# Shaping a minibinder for an allene oxide cyclase barrel-like domain

Target, an allene oxide cyclase barrel-like domain-containing protein from Actinomycetes: MSVVHEGIWEPQIRNEQNVNVADPQVGQIGSYYDELYDSSRELLGITIGRYEIRYKKVGGAVLTYYSEDLFLRDGIIHAEGWADFNDVKNGVWVGYPAVGLDGVYRGLDGRREWRVIEPDQPVEARISLHG

Starting binder, 76 residues: MSEEQKRAHLREVEDFLRQFKFVLDIFESRSDPFSRKLLETAIKHYEVNLEHYRKLAREMGIPEEDFEEVKRRVFG

Here is the predicted structure of the unmutated complex.
């Protein structure tokens, strides 16, 4: 059993953060609300997420922990994990494990991935879950 | 249960409640059927998890007043 959502267009509707983007500091956090539109641009659902800058590595990586609930037309997905905040800023695909909590997704797991295309513009996203 | 563990639990509860409030605020101005269905689903999800947080707080010996104070801090 697999569910795949590709070509998601995900505008961020609200973002509340104290993160210094130019020089992120450990302990800084953000909370966000995104809408998710499928490839036909119909509203698929919403993402409610938060992240925290957890530590900065000697090599420059800025390890950031993300936690997201996705409330979708056909169920609920939860995703959480690590990303390098530098990858986020540079438009690199980031992603972390996802699990289906309800609906057609229940009992499935896989990944939730996204990337910034352009600052302050909708991100591109994709979700792949398997049984 | 240590005071550190109780404070950590209450911080986790506060983070959770801020997400819940965030969802409620988002849907405050939306009335289309899909948004209403999402809101109903989300409310049920968050209410179930809130009860789990409250149950754990009681088991940890956190006073109900402290739990309610966190709710007031988030919801007013």
């Amino acid at each position: 059993m697999s569910v795949v959502h590709e070509g998601i267009w995900e505008p961020q509707i609200r973002n509340e953060q104290n993160v210094n983007v130019a020089d992120p500091q450990v302990g800084q956090i953000g909370s966000y609300y995104d809408e998710l539109y499928d490839s036909s641009r119909e509203l698929l659902g919403i993402t409610i997420g938060r992240y925290e800058i957890r530590y900065k590595k000697v090599g420059g990586a800025v390890l950031t922990y993300y936690s997201e609930d996705l409330f979708l037309r056909d169920g609920i997905i939860h995703a959480e994990g690590w990303a390098d905040f530098n990858d986020v800023k540079n438009g690199v695909w980031v992603g972390y494990p996802a699990v289906g909590l309800d609906g057609v997704y229940r009992g499935l797991d896989g990944r939730r991935e996204w990337r910034v295309i352009e600052p302050d513009q909708p991100v591109e996203a994709r979700i792949s879950l398997h049984g | 249960m240590s005071e550190e563990q109780k404070r950590a639990h209450l911080r986790e509860v506060e983070d959770f409640l801020r997400q819940f409030k965030f969802v409620l605020d988002i849907f405050e101005s939306r009335s289309d059927p899909f948004s209403r269905k999402l809101l109903e689903t989300a409310i049920k999800h968050y209410e179930v998890n809130l009860e789990h947080y409250r149950k754990l707080a009681r088991e940890m010996g956190i006073p109900e007043e402290d739990f309610e104070e966190v709710k007031r801090r988030v919801f007013g």

The site lies mostly on the target's strands, where hydrophobic Tyr33, Ile46, Ile48 and Phe71 sit among charged Arg14, Glu35, Arg50 and Asp69. The binder meets it with two helices and their connecting loop. Every structure and binding outcome here is computed, not measured.

Each mutant is made from, and compared with, the best binder so far, called the baseline.

## 1. F22I and F34E

Judge the F22I, F34E mutant: does predicted binding drop? Yes, it drops. In the baseline, binder Phe22 on helix 1 lies against target Arg14, Glu16 and Ser31 through Tyr33, while Phe34 on helix 2 covers target Leu43 through Gly45 and Arg73. With both rings gone, the mutant has no reliable placement, and neither substitution can be singled out.

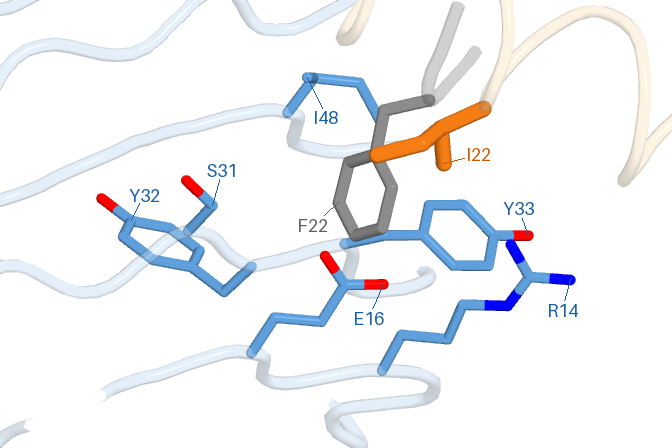
F22I near target Arg14, Glu16 and Tyr33, with the old side chain gray, the new one orange and target residues blue. Throughout, dashed lines are the polar contacts of just the one model drawn; the description keeps to bonds found in a majority of the models.

## 2. Q19R, F22L and I26A

Do Q19R, F22L and I26A help or hurt? They hurt, in the prediction. These helix 1 positions originally touch target Ile48, the patch around Ser31, and Tyr33, respectively. Smaller side chains at 22 and 26 may loosen the fit, but the modelled complex is too uncertain to tell.

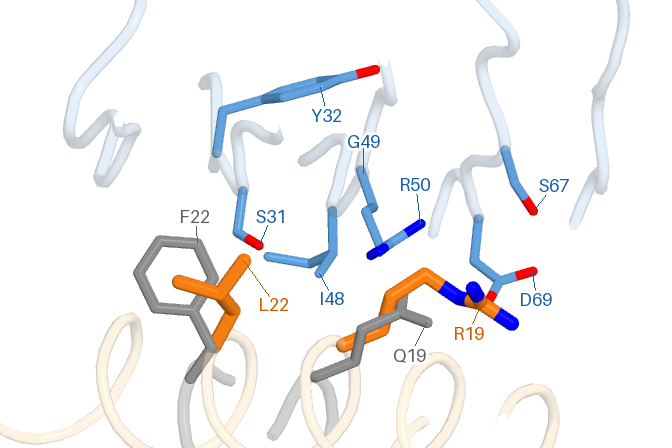
F22L and Q19R near target Ser31, Ile48 and Arg50.

## 3. F22M, L38Y and A42G

Say we engineer in F22M, L38Y and A42G: gain, loss or no real change? A large predicted gain. On helix 2, binder Leu38 reaches only target Ile46 and Phe71, whereas Tyr38 spreads over Leu43 through Ile46, Leu72 and Arg73, partly replacing binder Phe34. Gly42 only grazes target Phe71, and flexible Met22 keeps most of the old ring's contacts.

The broad tyrosine ring plausibly suits this surface, though its contribution is not isolated. All three substitutions enter the baseline.

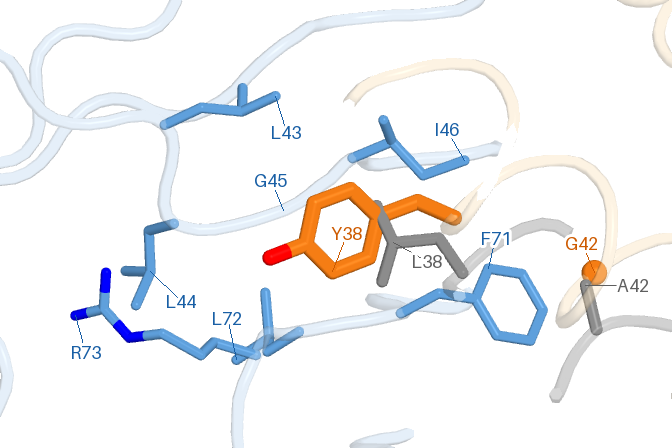
L38Y and A42G near target Leu43, Ile46, Phe71 and Arg73.

## 4. Q19K and I26V

Which way does predicted affinity move with Q19K and I26V? Upward. Binder Gln19 hydrogen-bonds to the backbone of target Gly49. Lys19 instead hydrogen-bonds to target Ser67 and forms a salt bridge with Asp69, while still lying along Ile48 and Arg50. Binder Val26 preserves isoleucine's contacts with target Arg14 and Tyr33, so the new charge pair is the likelier explanation. Both substitutions are kept.

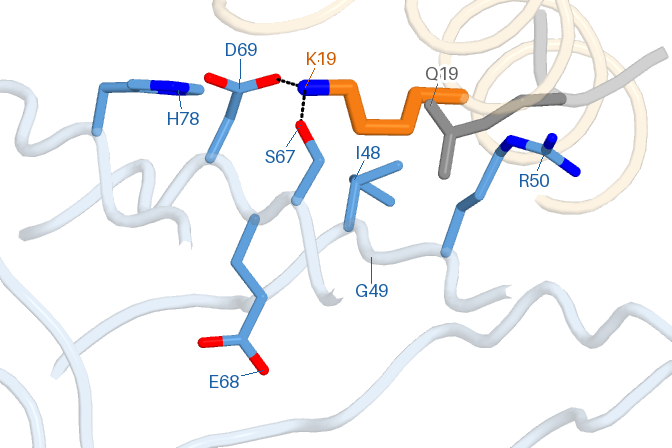
Q19K near target Ile48, Ser67 and Asp69.

## 5. T41Y and G42F

Does modelled binding drop with T41Y and G42F? Yes, sharply. Binder Thr41 and Gly42 only brush target Phe71, with Thr41 also near Ile76. Adding rings leaves no dependable docking, perhaps because helix 2 has little room for bulk here.

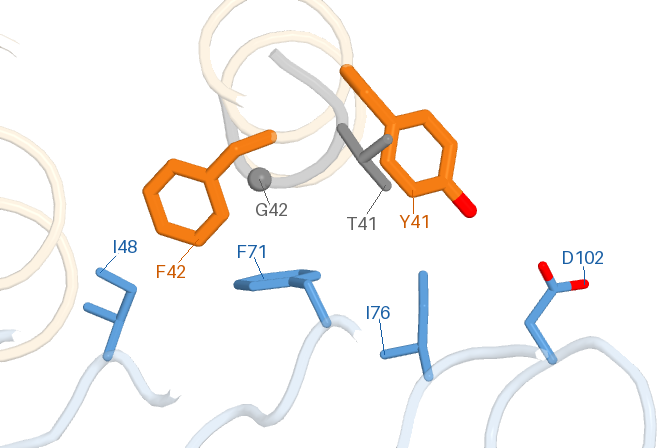
T41Y and G42F laid onto the earlier pose, near target Phe71 and Ile76.

## 6. V23K, R30M and F34G

Do V23K, R30M and F34G help or hurt? They hurt predicted binding badly. Lys23 puts a charge where binder Val23 meets hydrophobic target Ile48. Met30, in the loop, cannot make Arg30's salt bridge to target Glu35, and Gly34 may weaken its helix. Any of these could matter, since the mutant's position is unresolved.

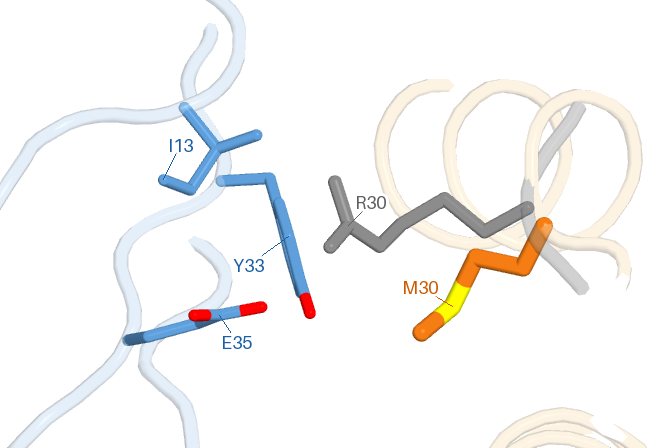
R30M laid onto the earlier pose, near target Tyr33 and Glu35.

## 7. R18F and K19Q

Suppose we introduce R18F and K19Q: gain, loss or no change? A predicted loss. On helix 1, Phe18 removes a positive charge near target Arg50, but also gives up packing on Ile29. Neutral Gln19 bonds to the backbone of target Ile48, abandoning Ser67 and Asp69, and the binder shifts. This is consistent with lysine's salt bridge being useful.

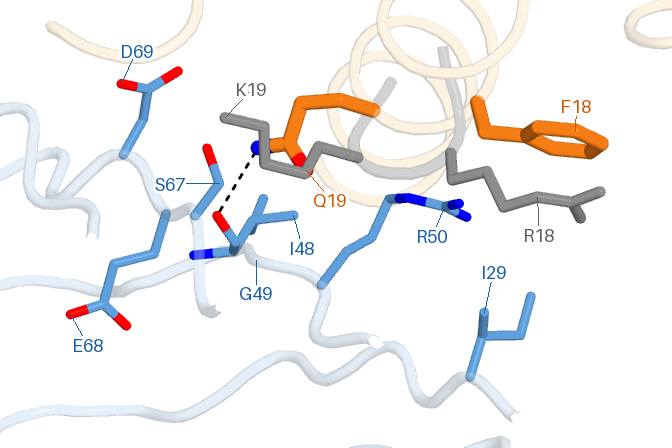
K19Q and R18F near target Ile29, Arg50 and Asp69.

## 8. S35H and H45I

Where does predicted affinity go with S35H and H45I? It stays about level. On helix 2, Ser35 has only glancing contacts, while His35 hydrogen-bonds to target Glu35 and Tyr37. Ile45 adds target Ile76 to histidine's contact with Phe71. Lost packing by binder Arg18 and Arg30 may offset these additions. The baseline stands.

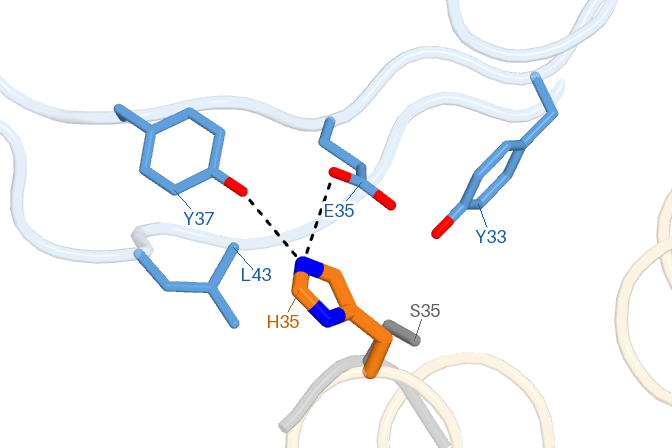
S35H near target Glu35, Tyr37 and Leu43.

## 9. D25W and Y46F

Judge D25W with Y46F: does predicted binding fall? Yes, steeply. Binder Asp25 on helix 1 pairs with target Arg14. Tyr46 on helix 2 rests on target Ile48 and Phe71 and hydrogen-bonds to Asp69. Neither replacement holds a lasting contact. The tyrosine hydroxyl may anchor its ring, though the lost salt bridge could matter as well.

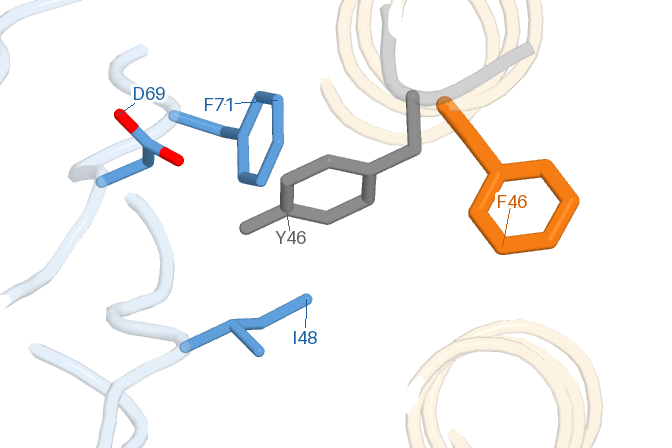
Y46F near target Ile48, Asp69 and Phe71.

## 10. D15L and F34E

Do D15L and F34E help or hurt? They help, by the prediction. On helix 1, Asp15 forms salt bridges with target Arg50 and Arg54 but sits near negative Glu52. Leu15 avoids that repulsion and packs against target Ile29 and Arg50, while binder Glu12 takes up the pairing with Arg50.

Glu34 rests on target Leu43, which Phe34 only skims in this baseline. F34E also appears in the weaker first mutant, so its effect may depend on the surrounding residues. Both substitutions carry forward.

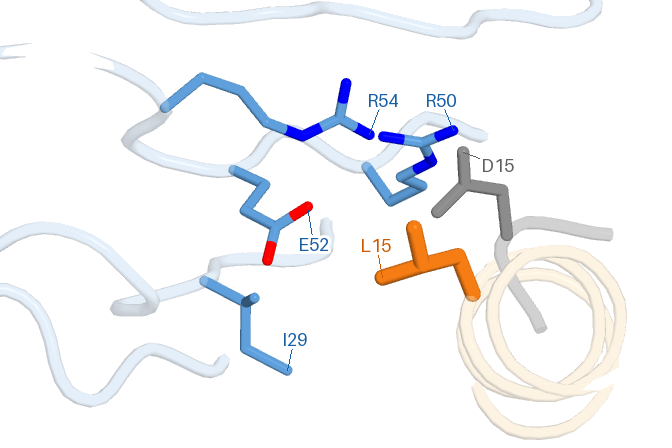
D15L near target Ile29, Arg50, Glu52 and Arg54.

## 11. R18P and Y46K

Say we build in R18P and Y46K: gain, loss or neither? A large predicted loss. Proline may disrupt helix 1 where binder Arg18 touches target Ile29. Lysine could in principle pair with target Asp69, but lacks Tyr46's ring for covering Ile48 and Phe71. No trustworthy arrangement emerges to test either idea.

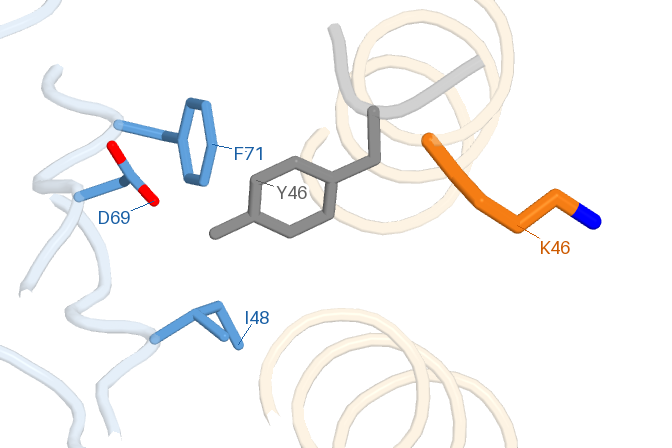
Y46K laid onto the earlier pose, near target Ile48, Asp69 and Phe71.

## 12. K19V, E34W and Y38L

Which direction does modelled affinity take with K19V, E34W and Y38L? Far downward. Short, nonpolar Val19 touches only target Arg50, losing the bonds to Ser67 and Asp69. Leu38 keeps just Gly45 and Ile46 of tyrosine's wide footprint on the target. Trp34 reaches target Leu43, Gly45 and Arg73, apparently without compensating.

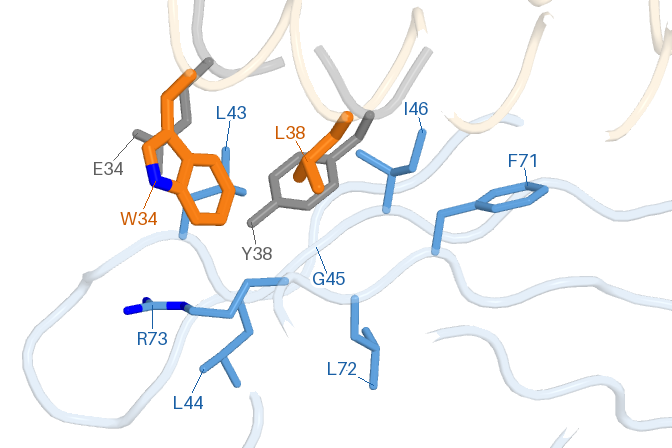
Y38L and E34W near target Leu43, Gly45, Ile46 and Arg73.

## 13. K19R and G42A

Does predicted binding drop with K19R and G42A? Yes, greatly. Arg19 keeps the positive charge, but sits near like-charged target Arg50 and misses Ser67 and Asp69. Ala42 packs on target Phe71 more than glycine does, yet even a methyl group might hold helix 2 slightly away.

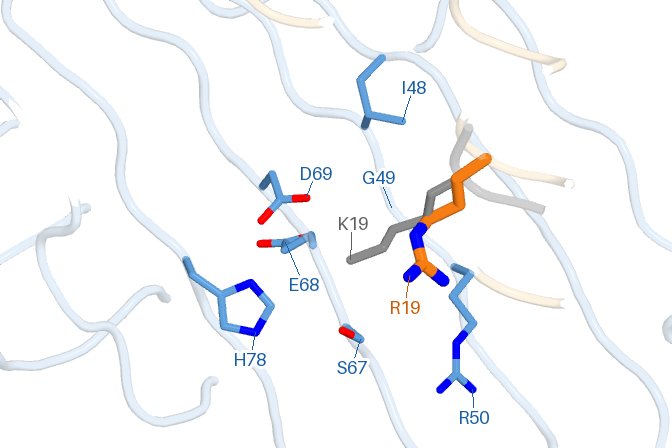
K19R near target Arg50, Ser67 and Asp69.

## 14. K19R, R30Y and H45Y

Do K19R, R30Y and H45Y help or hurt? They hurt predicted binding severely. Here Arg19 does retain the bonds to target Ser67 and Asp69, so their loss cannot be the cause. Tyr30 trades the salt bridge to target Glu35 for packing on Ile13 and Tyr33, and Tyr45 adds target Leu101. Binder Glu12 also parts from target Arg50. The added ring contacts seem a poor exchange for these charge pairs.

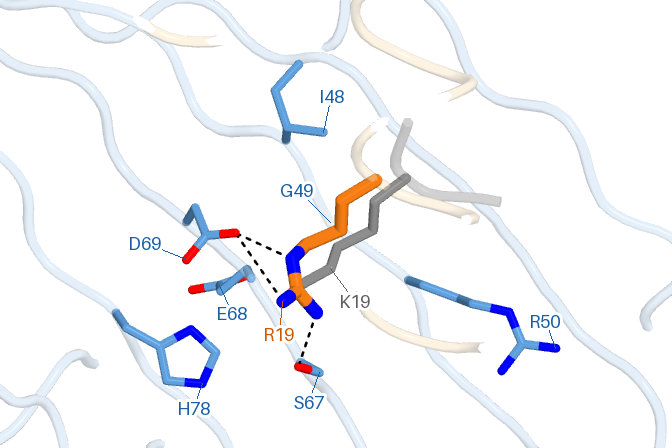
K19R near target Ile48, Ser67, Glu68 and Asp69.

## 15. R30N, E34A and G42S

Suppose we make R30N, E34A and G42S: gain, loss or no change? A heavy predicted loss. The binder moves, with Asn30 bonding to the backbone of target Leu101 and the Glu35 salt bridge gone. Ala34 leaves target Leu43. Ser42 hydrogen-bonds to target Asp69, but binder Tyr46 stops packing there. The new bonds appear to belong to a poorer placement.

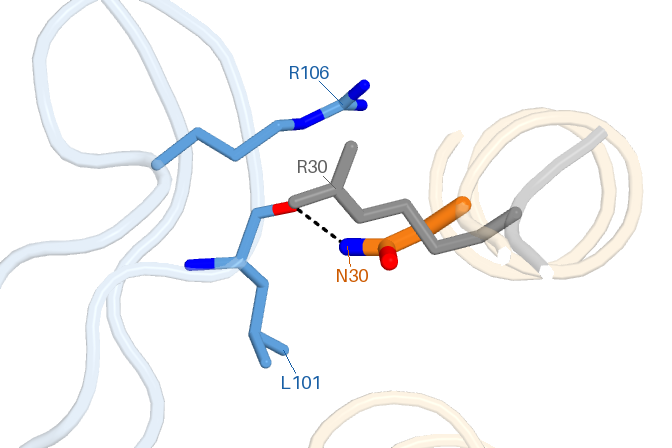
R30N near target Leu101 and Arg106, with the old binder laid onto the new pose.

## 16. L15D and M22F

Which way does predicted affinity move with L15D and M22F? Sharply downward. Both restore starting residues, and the binder shifts. Asp15 has no stable partner, and Phe22 meets target Phe71, away from methionine's patch around Arg14, Ser31 and Tyr33. Earlier baselines accommodate each residue, so the contacts alone do not explain the shift.

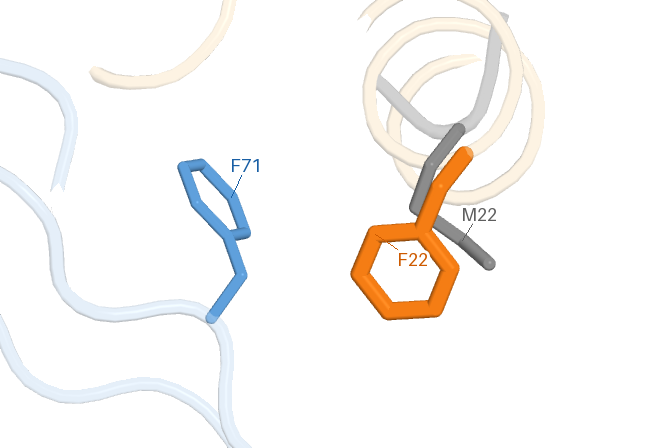
M22F near target Phe71, with the old binder laid onto the new pose.

## 17. V23R, S35R and Y38F

Judge V23R, S35R and Y38F: does modelled binding drop? Yes, by a lot. Phe38 keeps tyrosine's contacts, Arg35 gains a salt bridge to target Glu35, and Arg23 extends from target Ile48 to Phe71. The contacts offer no clear reason, though placing a charge against those hydrophobic residues may be costly, as it may be with V23K.

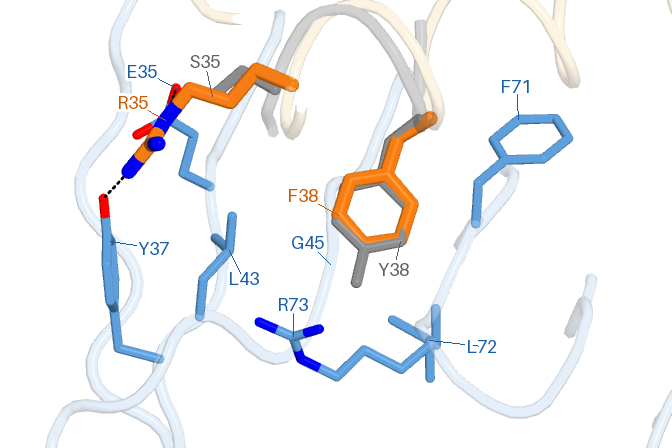
Y38F and S35R near target Glu35, Tyr37, Leu43 and Phe71.

## 18. K19R and L39I

Do K19R and L39I help or hurt? They hurt, as predicted affinity falls. Arg19 again lies near positive target Arg50 without bonding to Ser67 or Asp69. On helix 2, Ile39 keeps leucine's contact with target Tyr33 but loses Ile46, perhaps because its earlier branch shortens its reach.

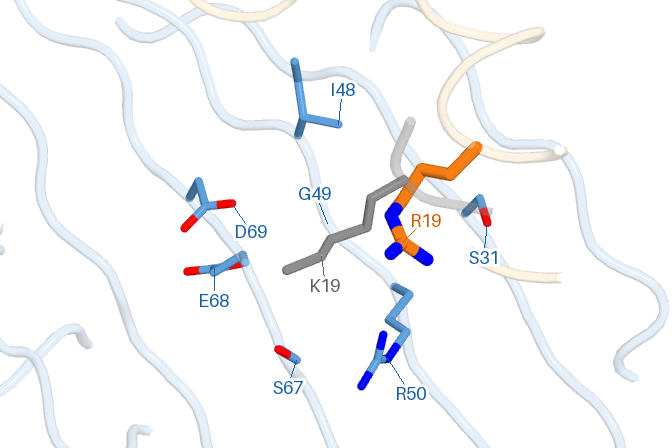
K19R near target Ser31, Arg50 and Asp69.

## What does this target want from a binder?

The best design is mutant 10, predicted to bind far better than the start and with a confidently modelled interface. It carries D15L, Q19K, F22M, I26V, F34E, L38Y and A42G.

Final binder: MSEEQKRAHLREVELFLRKFKMVLDVFESRSDPESRKYLETGIKHYEVNLEHYRKLAREMGIPEEDFEEVKRRVFG

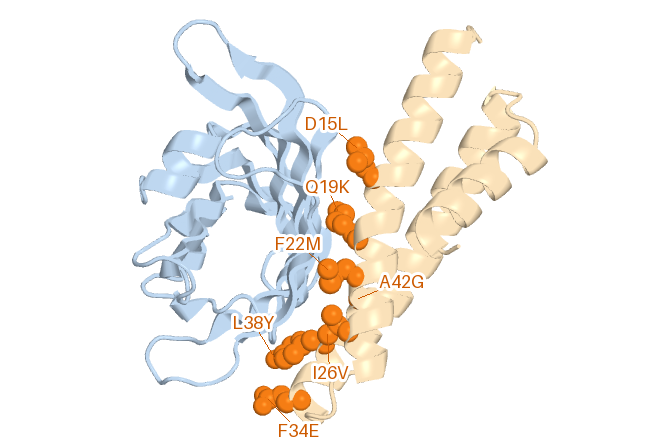
The final complex, with the target pale blue, the binder pale orange and side chains that differ from the start as orange spheres.

Because substitutions always come in groups, single-position preferences are inferences. On helix 1, the predictions favor hydrophobic side chains: Leu15 on target Ile29, flexible Met22 across the Ser31 patch, Val23 on Ile48 and Val26 on Tyr33. On helix 2, they favor a broad Tyr38 over target Leu43 through Ile46, Leu39 against Tyr33 and Ile46, tiny Gly42 beside Phe71, and Tyr46 offering both a ring and a hydrogen bond to Asp69.

Around this packing, they favor matched charges: binder Lys19 with target Asp69, Arg30 with Glu35, Asp25 with Arg14 and Glu12 with Arg50.

They disfavor bulk at binder positions 41 and 42, positive charge at 23, proline within helix 1, and replacing Lys19, even with arginine. Extra contacts alone do not bring better predicted binding, especially when these pairings are lost.